# HC and LC changes against a Pseudomonadaceae PilZ domain protein

A glutamate on a strand, held by a lysine from the binder, is the most distinctive feature of this site. It belongs to a PilZ domain protein from Pseudomonadaceae; PilZ domains are best known as receptors for the bacterial messenger cyclic di-GMP. The binder is an antibody Fv with a heavy chain (HC) and a light chain (LC), each numbered sequentially from its first residue.

Target sequence: MRQHSRLTSRNLGRIEVTEAGSETPLGHVTDLSIGGLGLLVSQPLNEGTSYSLCLHVPDHRDILYQVPVEVTCRWVRRGRRRDTYEVGFSLDQPSQAFNDLVAQLLPRRR

Starting binder: VH: EVKLQESGPGLVAPSQSLSITCTVSGFSLEFAVLNWVRQPPGKGLEWLGMIKMLGTTFYNSALKSRLSISKDNSKSQVFLKMNSLQTDDTARYYCARVDLPLGVSRMIYWGQGTSVTVSS VL: DIELTQSPASLAVSLGQRATISCRASKSLISNGRNLLFWYQQKPGQPPKLLIYLASKLQSGVPDRFWGSGSGTDFTLNIHPVEEEDAATYYCQHADQSYTTFGAGTKLEIK

The predicted pose of the binder on its target:
Amino acid sequence: MRQHSRLTSRNLGRIEVTEAGSETPLGHVTDLSIGGLGLLVSQPLNEGTSYSLCLHVPDHRDILYQVPVEVTCRWVRRGRRRDTYEVGFSLDQPSQAFNDLVAQLLPRRR
Amino acid sequence: EVKLQESGPGLVAPSQSLSITCTVSGFSLEFAVLNWVRQPPGKGLEWLGMIKMLGTTFYNSALKSRLSISKDNSKSQVFLKMNSLQTDDTARYYCARVDLPLGVSRMIYWGQGTSVTVSS
Amino acid sequence: DIELTQSPASLAVSLGQRATISCRASKSLISNGRNLLFWYQQKPGQPPKLLIYLASKLQSGVPDRFWGSGSGTDFTLNIHPVEEEDAATYYCQHADQSYTTFGAGTKLEIK
């Protein structure tokens, strides 16, 4: 089965993330795939908890657009810097906007 | 400024359907989670259901068979429909937006509610 | 389904005294180390206003004469000193990402 490639060479950290109803940044993207989302955050999140998140994505003109996702936190671990945490999520349901984002950011296959 | 405003029919006959609209402003409905809550005159609050950002809905189990929540992001409107009304469905109906700090659902923003009387 | 039982149904308290309102849940409200219990104030003719979240955290703009305590299944809301504007009905609420329920309410009157 061909897996979706993760965009590790792209500047994923430019995608800032907020929760629904909040303007305060939660963190930024570290990993992105069809079935998953990785973040670096400044506060620990809770495994098993669902989150309603908004990805703030720069387009090719650096104008931000938002992508809504509903996710469940699957793991949390301490980040490399003090008071940072790496968090992995699964998507609770498919989202065309998210899938389009992943497809846009993956390296081209032949 | 965040605002929510409910509008509904006021008076409805038993066995008919209720339709209420919550019109929002000061935020984008596409990136919000909304709840419906009702309150019969002189009585307590009863949660009806919610609609999440991507359209997934959850309902009070006792009322689920009669409820439908939907939205139109382009119109900034959330809709509540309730079928098979009875007189004990007489209540003030509220919509409320949650604030989700660290996944915690807080109902911070409420409309003023709209009064619905179910009477023959 | 979770039931929240509030007591008393009503109480009358003199200005400056303490009001204590109880909420008991039919099962533990702890999820991932957090008590998913909330307190709301509702004055006549107004929508509810959030006072306390996660059992004990004070919502922004709420005076610190309100405080919540308790864990698991037993929770209290305290008001001290009680002031005239505190005449209202108080509700406990449990909520997660897919479900919400309210207690029946406690009416506070000022003597």
């Amino acid at each position: 089965m061909r897996q979706h490639s993760r965009l590790t060479s792209r500047n994923l950290g430019r995608i800032e993330v907020t929760e629904a109803g909040s303007e305060t940044p939660l963190g930024h993207v570290t990993d992105l795939s069809i079935g998953g989302l990785g973040l670096l955050v400044s506060q620990p999140l809770n495994e098993g908890t669902s989150y309603s998140l908004c990805l703030h994505v720069p387009d090719h003109r650096d104008i931000l657009y938002q992508v809504p996702v509903e996710v469940t936190c699957r793991w949390v671990r301490r980040g490399r810097r003090r008071d940072t945490y790496e968090v992995g999520f699964s998507l609770d349901q498919p989202s065309q906007a998210f899938n389009d984002l992943v497809a846009q950011l993956l390296p081209r296959r032949r | 400024e965040v605002k929510l405003q409910e509008s509904g029919p006021g008076l409805v006959a038993p066995s008919q359907s209720l339709s209420i609209t919550c019109t929002v402003s000061g935020f984008s409905l596409e990136f919000a989670v909304l709840n419906w809550v009702r309150q019969p005159p002189g009585k307590g609050l009863e949660w009806l259901g919610m609609i999440k950002m991507l359209g997934t809905t959850f309902y009070n189990s006792a009322l689920k068979s009669r409820l439908s929540i939907s939205k139109d992001n382009s119109k900034s409107q959330v809709f509540l429909k309730m079928n098979s009304l009875q007189t004990d469905d007489t209540a003030r109906y509220y919509c409320a937006r949650v604030d989700l700090p660290l996944g915690v659902s807080r109902m911070i923003y409420w409309g003023q509610g709209t009064s619905v009387t179910v009477s023959s | 389904d979770i039931e929240l039982t509030q007591s008393p149904a009503s109480l009358a308290v003199s200005l400056g005294q303490r009001a204590t309102i109880s909420c008991r849940a039919s099962k533990s409200l702890i999820s991932n180390g957090r008590n998913l219990l909330f307190w709301y104030q509702q004055k006549p003719g107004q929508p509810p206003k959030l006072l306390i979240y996660l059992a004990s955290k004070l919502q922004s703009g709420v005076p610190d004469r309100f405080w919540g305590s308790g864990s698991g299944t037993d929770f209290t809301l305290n008001i001290h000193p009680v002031e005239e504007e505190d005449a209202a009905t108080y509700y406990c609420q449990h909520a997660d990402q897919s479900y919400t329920t309210f207690g029946a309410g406690t009416k506070l009157e000022i003597k």

The glutamate is target E70. In the starting model, HC K52 in the H2 loop forms a salt bridge with it, while M53 and L54 cover the nearby P68. The H3 loop reaches target E19, and LC N32 and Q97 meet target residues 46 to 50. Structures and binding effects here are all computed, and however plausible they look, none has been measured.

Each trial changes the template, meaning the best design so far.

## 1. Trial 1: HC L54D

L54 sits in H2 and packs against target P68, E70 and Q93. The change swaps its greasy side chain for a short acid. Carrying L54D, the complex is predicted to be far less stable than the template, which stays as it was. The model finds no trustworthy placement for D54. A likely reason is that a negative charge sits poorly near E70, which is also negative.

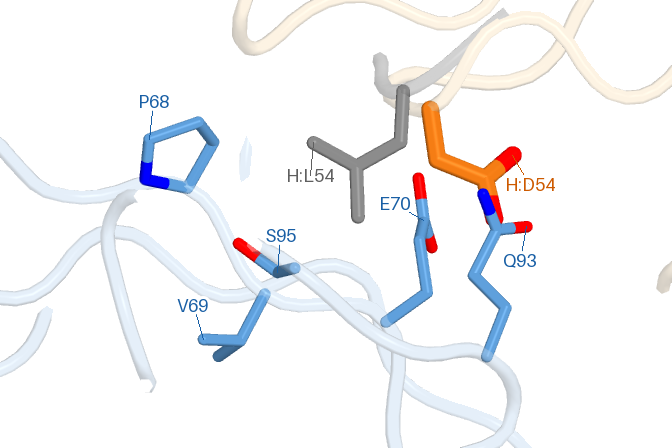
HC L54D near target P68, E70 and Q93, with the old side chain in gray, the new one in orange and target residues in blue; the variant is laid onto the earlier design's pose. Dashes in these pictures mark polar contacts in a single prediction; a bond that most other predictions lack is treated as absent in the text.

## 2. Trial 2: HC E30V, L54Y and T56Y

E30, in H1, only grazes target P68. L54 packs on P68, E70 and Q93, and T56 hydrogen-bonds to Q93. Here the three changes together are predicted to lower binding by a wide margin, so the template is unchanged. None of the new residues settles into a reliable position. Two bulky tyrosines may crowd this part of H2, but the trial cannot say which change does the harm.

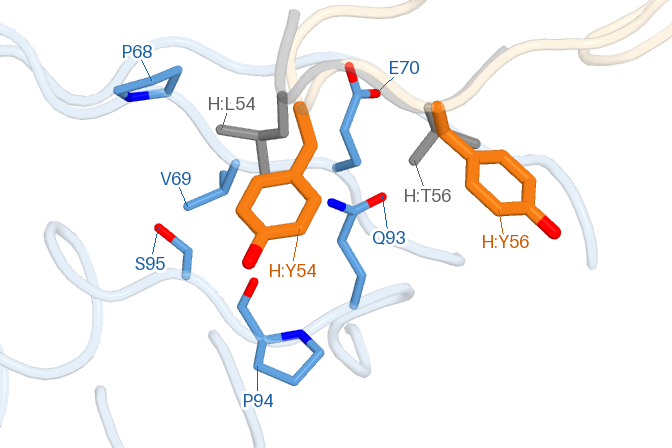
HC L54Y and T56Y near target P68, E70 and Q93, laid onto the earlier design's pose.

## 3. Trial 3: HC V33A, K52R and D99S

V33 lightly touches target S52, K52 holds E70 through packing and a salt bridge, and D99 in H3 brushes G21. Binding is what is examined for this triple variant, and the predicted result is a large loss relative to the template, which is kept. R52 still bridges E70, adds a salt bridge to D92 and hydrogen-bonds to S50, while A33 and S99 lose steady contact. The richer contacts of R52 leave the size of the loss unexplained.

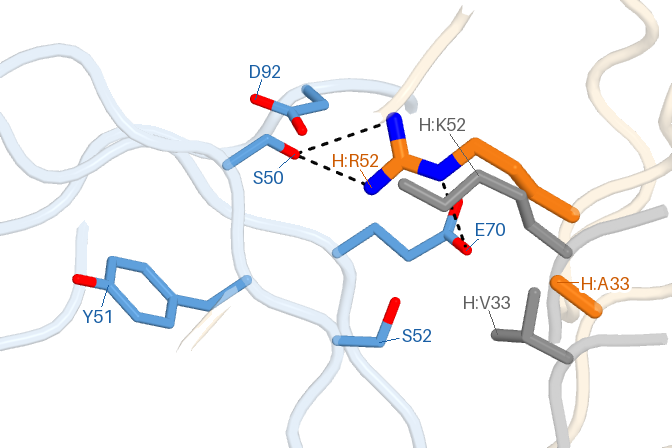
HC K52R and V33A near target S50, S52, E70 and D92.

## 4. Trial 4: HC G103Q

G103, in H3, has no side chain; its backbone hydrogen-bonds to target E19. The change adds a long polar one. For this binder, G103Q is predicted to hinder binding severely, and the template stays. Q103 has no dependable position in the model. The probable cause is bulk where glycine needs almost no room.

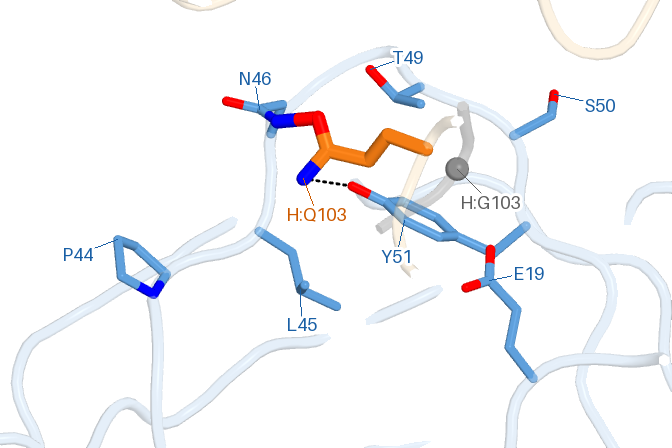
HC G103Q near target E19, L45, S50 and Y51.

## 5. Trial 5: HC P101R, L102N and G103Y

Three neighbors in H3 change. P101 skims target E19, L102 makes a backbone hydrogen bond to E19 and packs on Q43, and G103 makes its own backbone bond to E19. Predicted binding strength for the variant is lower than for the template, though the drop is less drastic than in the earlier trials. The template holds. Y103 keeps its backbone bond and spreads over E19, L26, Q43, L45 and Y51, while N102 is left with only light touches. Added contact evidently does not guarantee a better prediction, and the contacts do not single out a culprit.

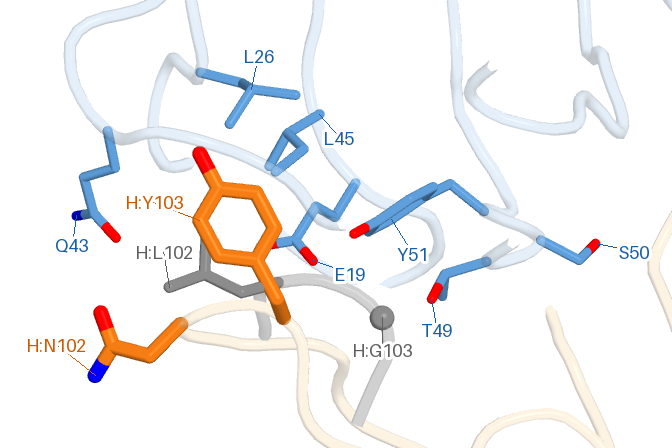
HC G103Y and L102N near target E19, L26, Q43, L45 and Y51.

## 6. Trial 6: HC L54H and L102A

L54 covers target P68, E70 and Q93; L102 bonds to E19 through its backbone and packs on Q43. The changes bring in a polar ring and a much smaller side chain. In the model, they render the binder far less sticky toward the target, and the template remains. Neither new residue can be placed with confidence. Both changes give up greasy surface, which may contribute, but their effects are not separated.

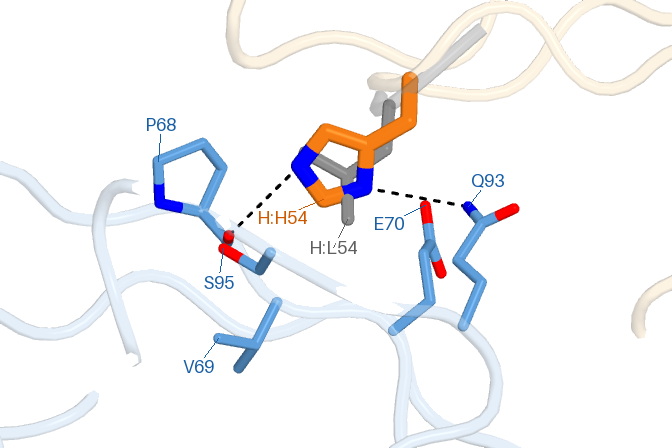
HC L54H near target P68, E70, Q93 and S95.

## 7. Trial 7: HC V33I, R97A and L100F

All three residues start with light contacts: V33 with target S52, R97 with G21, and L100 with E19, A20 and S52. Carrying these changes, the complex is predicted to be much less stable than the template, which carries on unaltered. The new residues have no reliable placement. The larger F100 may fit poorly beside small A20, but R97A also removes a positive charge, and the trial cannot tell them apart.

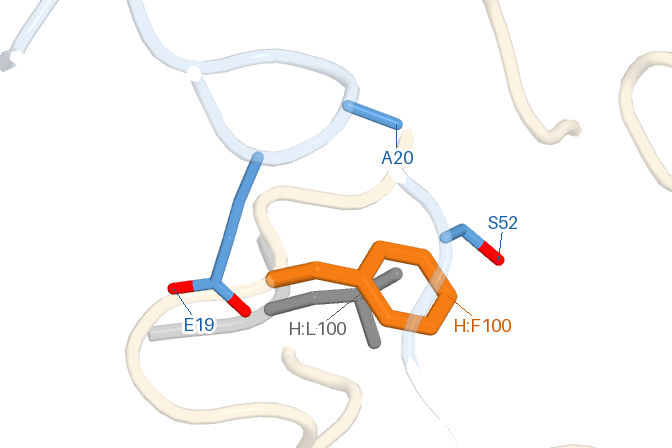
HC L100F near target E19, A20 and S52.

## 8. Trial 8: HC L54E, P101R and L102Y

L54 again gives up its packing on target P68, E70 and Q93, this time for a longer acid. P101 barely reaches E19, and L102 contributes a backbone bond to E19 and packing on Q43. Here the trio is predicted to lower binding greatly, and the template does not move. No new residue finds a settled pose. E54 would bring negative charge toward E70, a plausible part of the problem, with two H3 changes clouding the picture.

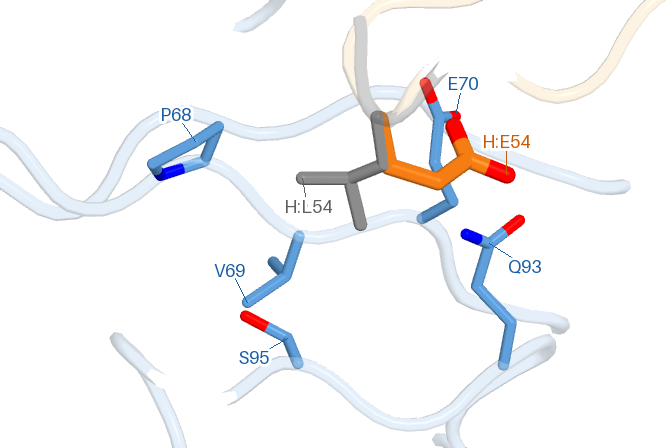
HC L54E near target P68, E70 and Q93, laid onto the earlier design's pose.

## 9. Trial 9: HC G103V

G103 returns alone, its backbone bonded to target E19. The change adds a compact, branched, greasy side chain. Binding is examined for G103V, and the predicted result is a large loss relative to the template, which is retained. V103 keeps the bond to E19 and even packs on Y51, so the listed contacts do not explain the fall. Extra bulk in a tight spot is one possible reason.

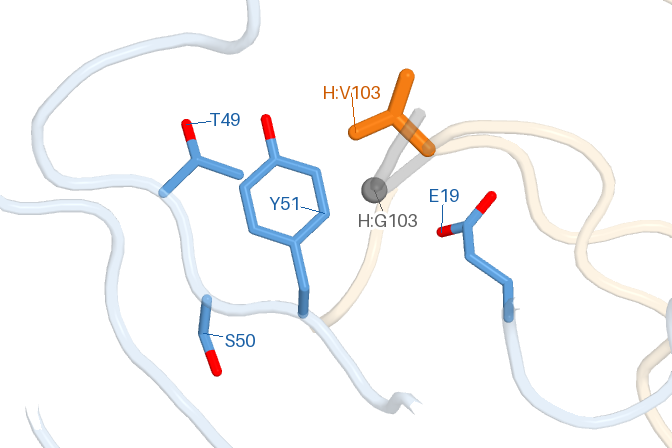
HC G103V near target E19, S50 and Y51.

## 10. Trial 10: HC L54P and V98I

L54 packs on target P68, E70 and Q93, while V98 in H3 just touches G21. For this binder, the pair is predicted to hinder binding strongly, leaving the template in place. Neither P54 nor I98 is placed with confidence. Proline is rigid and may disturb the loop, though V98I is not ruled out as a contributor.

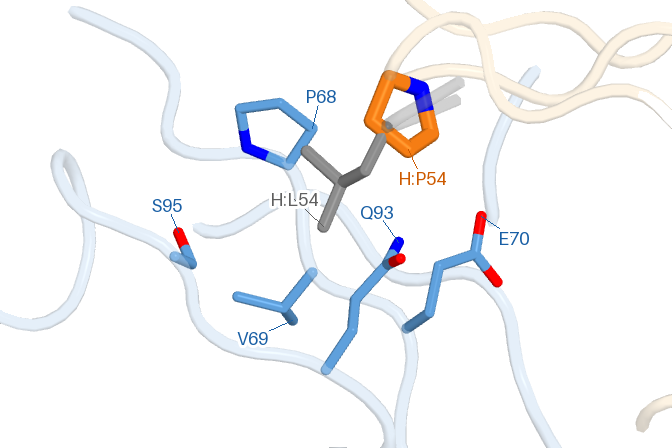
HC L54P near target P68, E70, Q93 and S95.

## 11. Trial 11: HC F31V, L100Q and L102N

F31, in H1, packs on target C54, Q66 and P68. L100 lightly meets E19, A20 and S52, and L102 has its backbone bond to E19 and packing on Q43. Predicted binding strength for the variant is higher than for the template, so all three changes are carried forward. V31 keeps the same three contacts with a smaller side chain. Q100 hydrogen-bonds to S52 and, backbone to backbone, to A20; N102 keeps the E19 bond and adds one to Y51. Polar side chains probably suit these polar partners, though the gain belongs to the set.

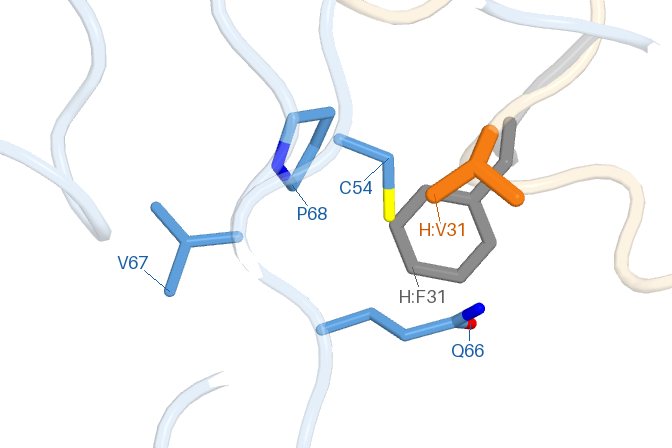
HC F31V near target C54, Q66 and P68.

## 12. Trial 12: HC E30W, M53Y and P101R

E30 grazes target P68, M53 packs on S52, P68, V69 and E70, and P101 skims E19. In the model, the changes render the binder far less sticky toward the target, and the template from trial 11 stays. Y53 gains hydrogen bonds to the backbone of A20 and S52, but the whole pose shifts. K52 loses its salt bridge with E70, L54 its packing on P68, and R97 its bond to the backbone of G21. Those losses likely outweigh what Y53 gains.

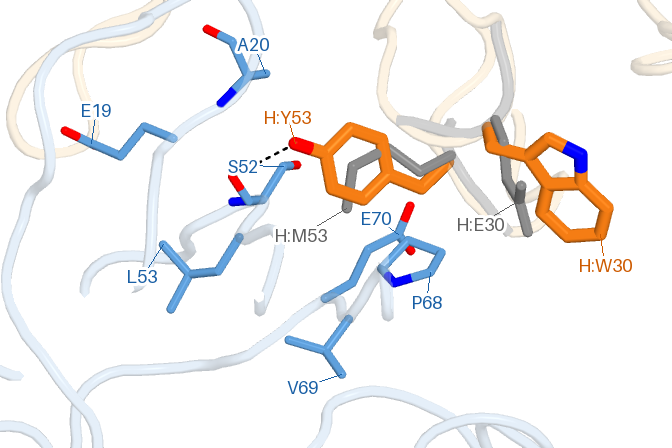
HC M53Y and E30W near target A20, S52, P68 and E70.

## 13. Trial 13: HC L54I and D99T

In the current template, L54 packs on target P68, E70, Q93 and S95, and D99 packs on G21. Carrying both changes, the complex is predicted to be far less stable than the template, which is kept. I54 holds only P68 and Q93, T99 still packs on G21, and R97 loses its bond to the G21 backbone. Isoleucine is as greasy as leucine but branches differently, so shape may matter here as well as polarity.

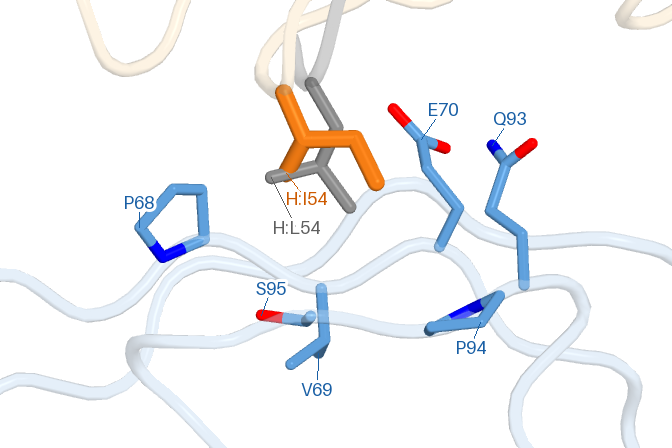
HC L54I near target P68, E70, Q93 and S95.

## 14. Trial 14: HC Q100M and N102L

Q100 hydrogen-bonds to target S52 and shares a backbone bond with A20; N102 bonds to Y51 and, through its backbone, to E19. Here the two greasy replacements are predicted to lower binding, by a clear but not extreme amount. The template keeps Q100 and N102. Both backbone bonds survive, while the bonds to S52 and Y51 vanish. Losing those polar links is the likely reason.

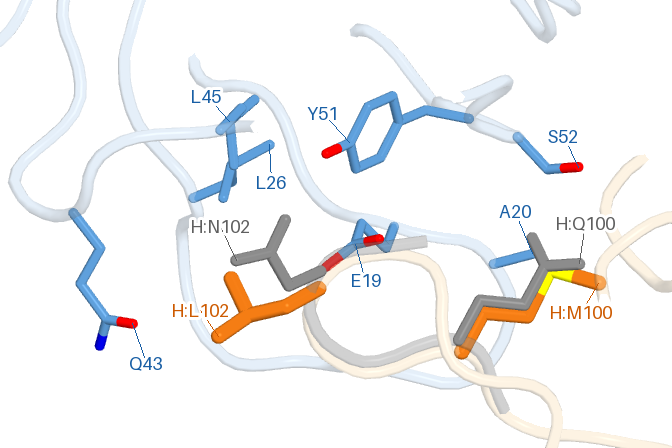
HC N102L and Q100M near target E19, A20, Y51 and S52.

## 15. Trial 15: HC V33I and F58Y

V33 barely meets target S52, and F58, in H2, has no steady contact with the target. Binding is examined for the pair, and the predicted result is a gain over the template, so both changes are carried forward. I33 lightly touches A20 as well as S52, Y58 still makes no steady contact, and Q100 gains a hydrogen bond to the S52 backbone. The longer I33 may fill space near A20, but Y58's share is unknown.

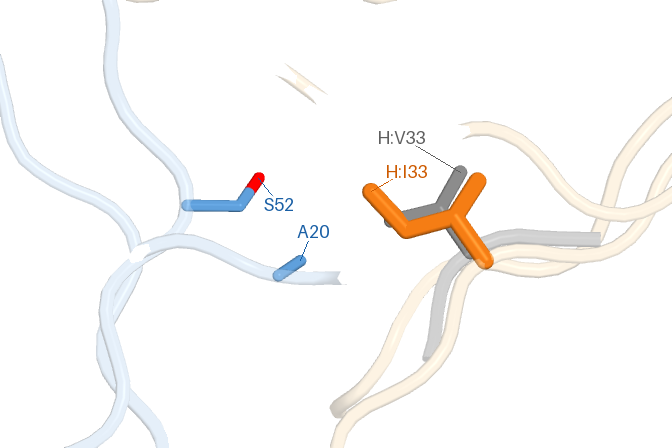
HC V33I near target A20 and S52.

## 16. Trial 16: HC P101L

P101 lightly touches target E19, and the change gives it a flexible greasy side chain. For this binder, P101L is predicted to help binding, and it joins the template. L101 itself touches E19 no more firmly than before. Instead, I33 now packs on A20, R97 on G21 and Q100 on E19. Releasing proline's rigidity may let H3 settle better, though the direct contacts of L101 do not show why.

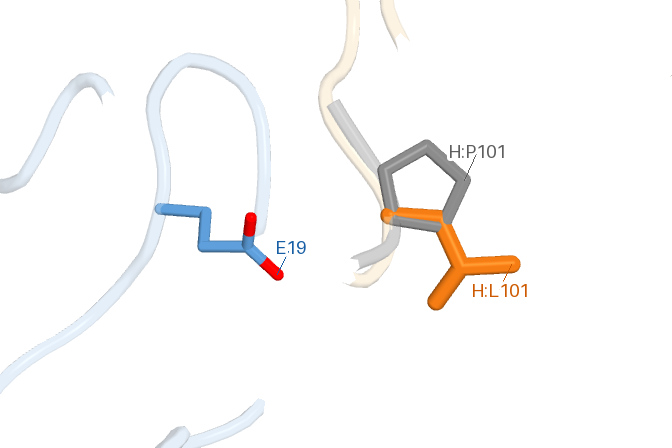
HC P101L near target E19.

## 17. Trial 17: HC I33R and T56I

I33 packs on target A20, and T56 hydrogen-bonds to Q93. Predicted binding strength for the variant is far lower than for the template, which stays as trial 16 left it. R33 hydrogen-bonds to S52 but gives up the packing on A20, and I56 packs on Q93 without the hydrogen bond. LC N32 also loses its backbone bond to N46. Trading a greasy contact for charge and a polar one for grease probably hurts, in shares that remain unknown.

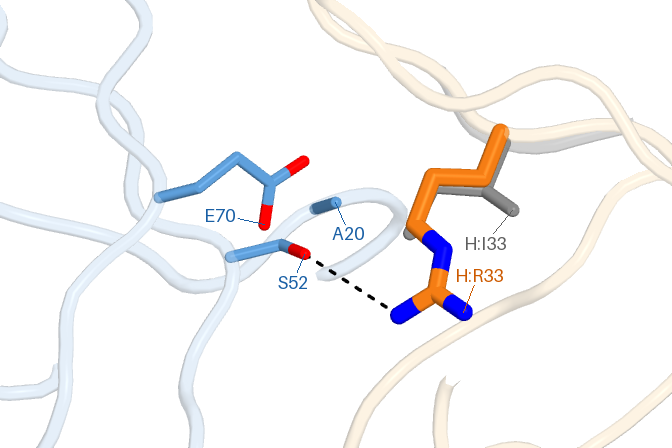
HC I33R near target A20, S52 and E70.

## The final design

The best design is the template from trial 16. It carries HC F31V, V33I, F58Y, L100Q, P101L and L102N, with LC unchanged, and is predicted to bind far better than the starting binder.

Final binder: VH: EVKLQESGPGLVAPSQSLSITCTVSGFSLEVAILNWVRQPPGKGLEWLGMIKMLGTTYYNSALKSRLSISKDNSKSQVFLKMNSLQTDDTARYYCARVDQLNGVSRMIYWGQGTSVTVSS VL: DIELTQSPASLAVSLGQRATISCRASKSLISNGRNLLFWYQQKPGQPPKLLIYLASKLQSGVPDRFWGSGSGTDFTLNIHPVEEEDAATYYCQHADQSYTTFGAGTKLEIK

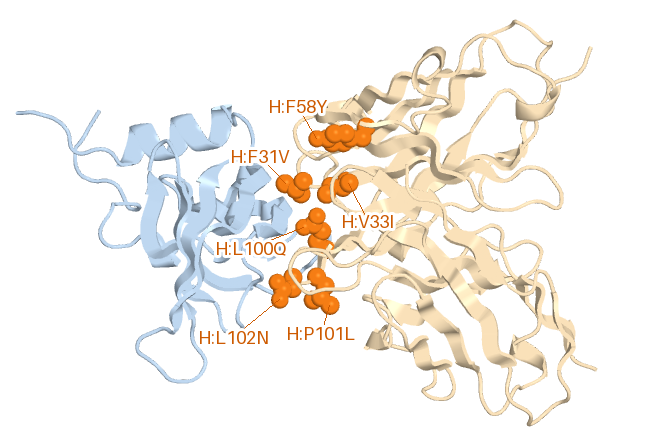
The whole final complex, with the target in pale blue, the binder in pale orange and the side chains that differ from the start as orange spheres.

## What this target wants from a binder

The predictions favor a greasy H2 patch beside a positive charge. Leucine at HC 54 covers target P68 and Q93, and all six replacements tried there fall far behind, although only L54D is tested alone. K52 pairs with E70; arginine keeps that pairing but appears only in a losing trio. T56 is best left able to hydrogen-bond to Q93, with the same caution about combined changes.

In H3, glycine at HC 103 is the clearest requirement: glutamine and valine each fail alone. Polar side chains are favored at 100 and 102, where Q100 reaches S52 and N102 reaches Y51, though N102 also appears in the losing trio of trial 5. Leucine at 101 helps on its own, while arginine there appears only in losing sets.

In H1, valine at 31 and isoleucine at 33 suit the greasy contacts with P68 and A20, but neither is isolated, and V33I also sits in a losing trio. LC N32, R34 and Q97 contact target residues 46 to 50 and are never varied, so their importance is untested.

The predictions advise against acids near E70, bulk at HC 103 and judging a change by its contact list alone.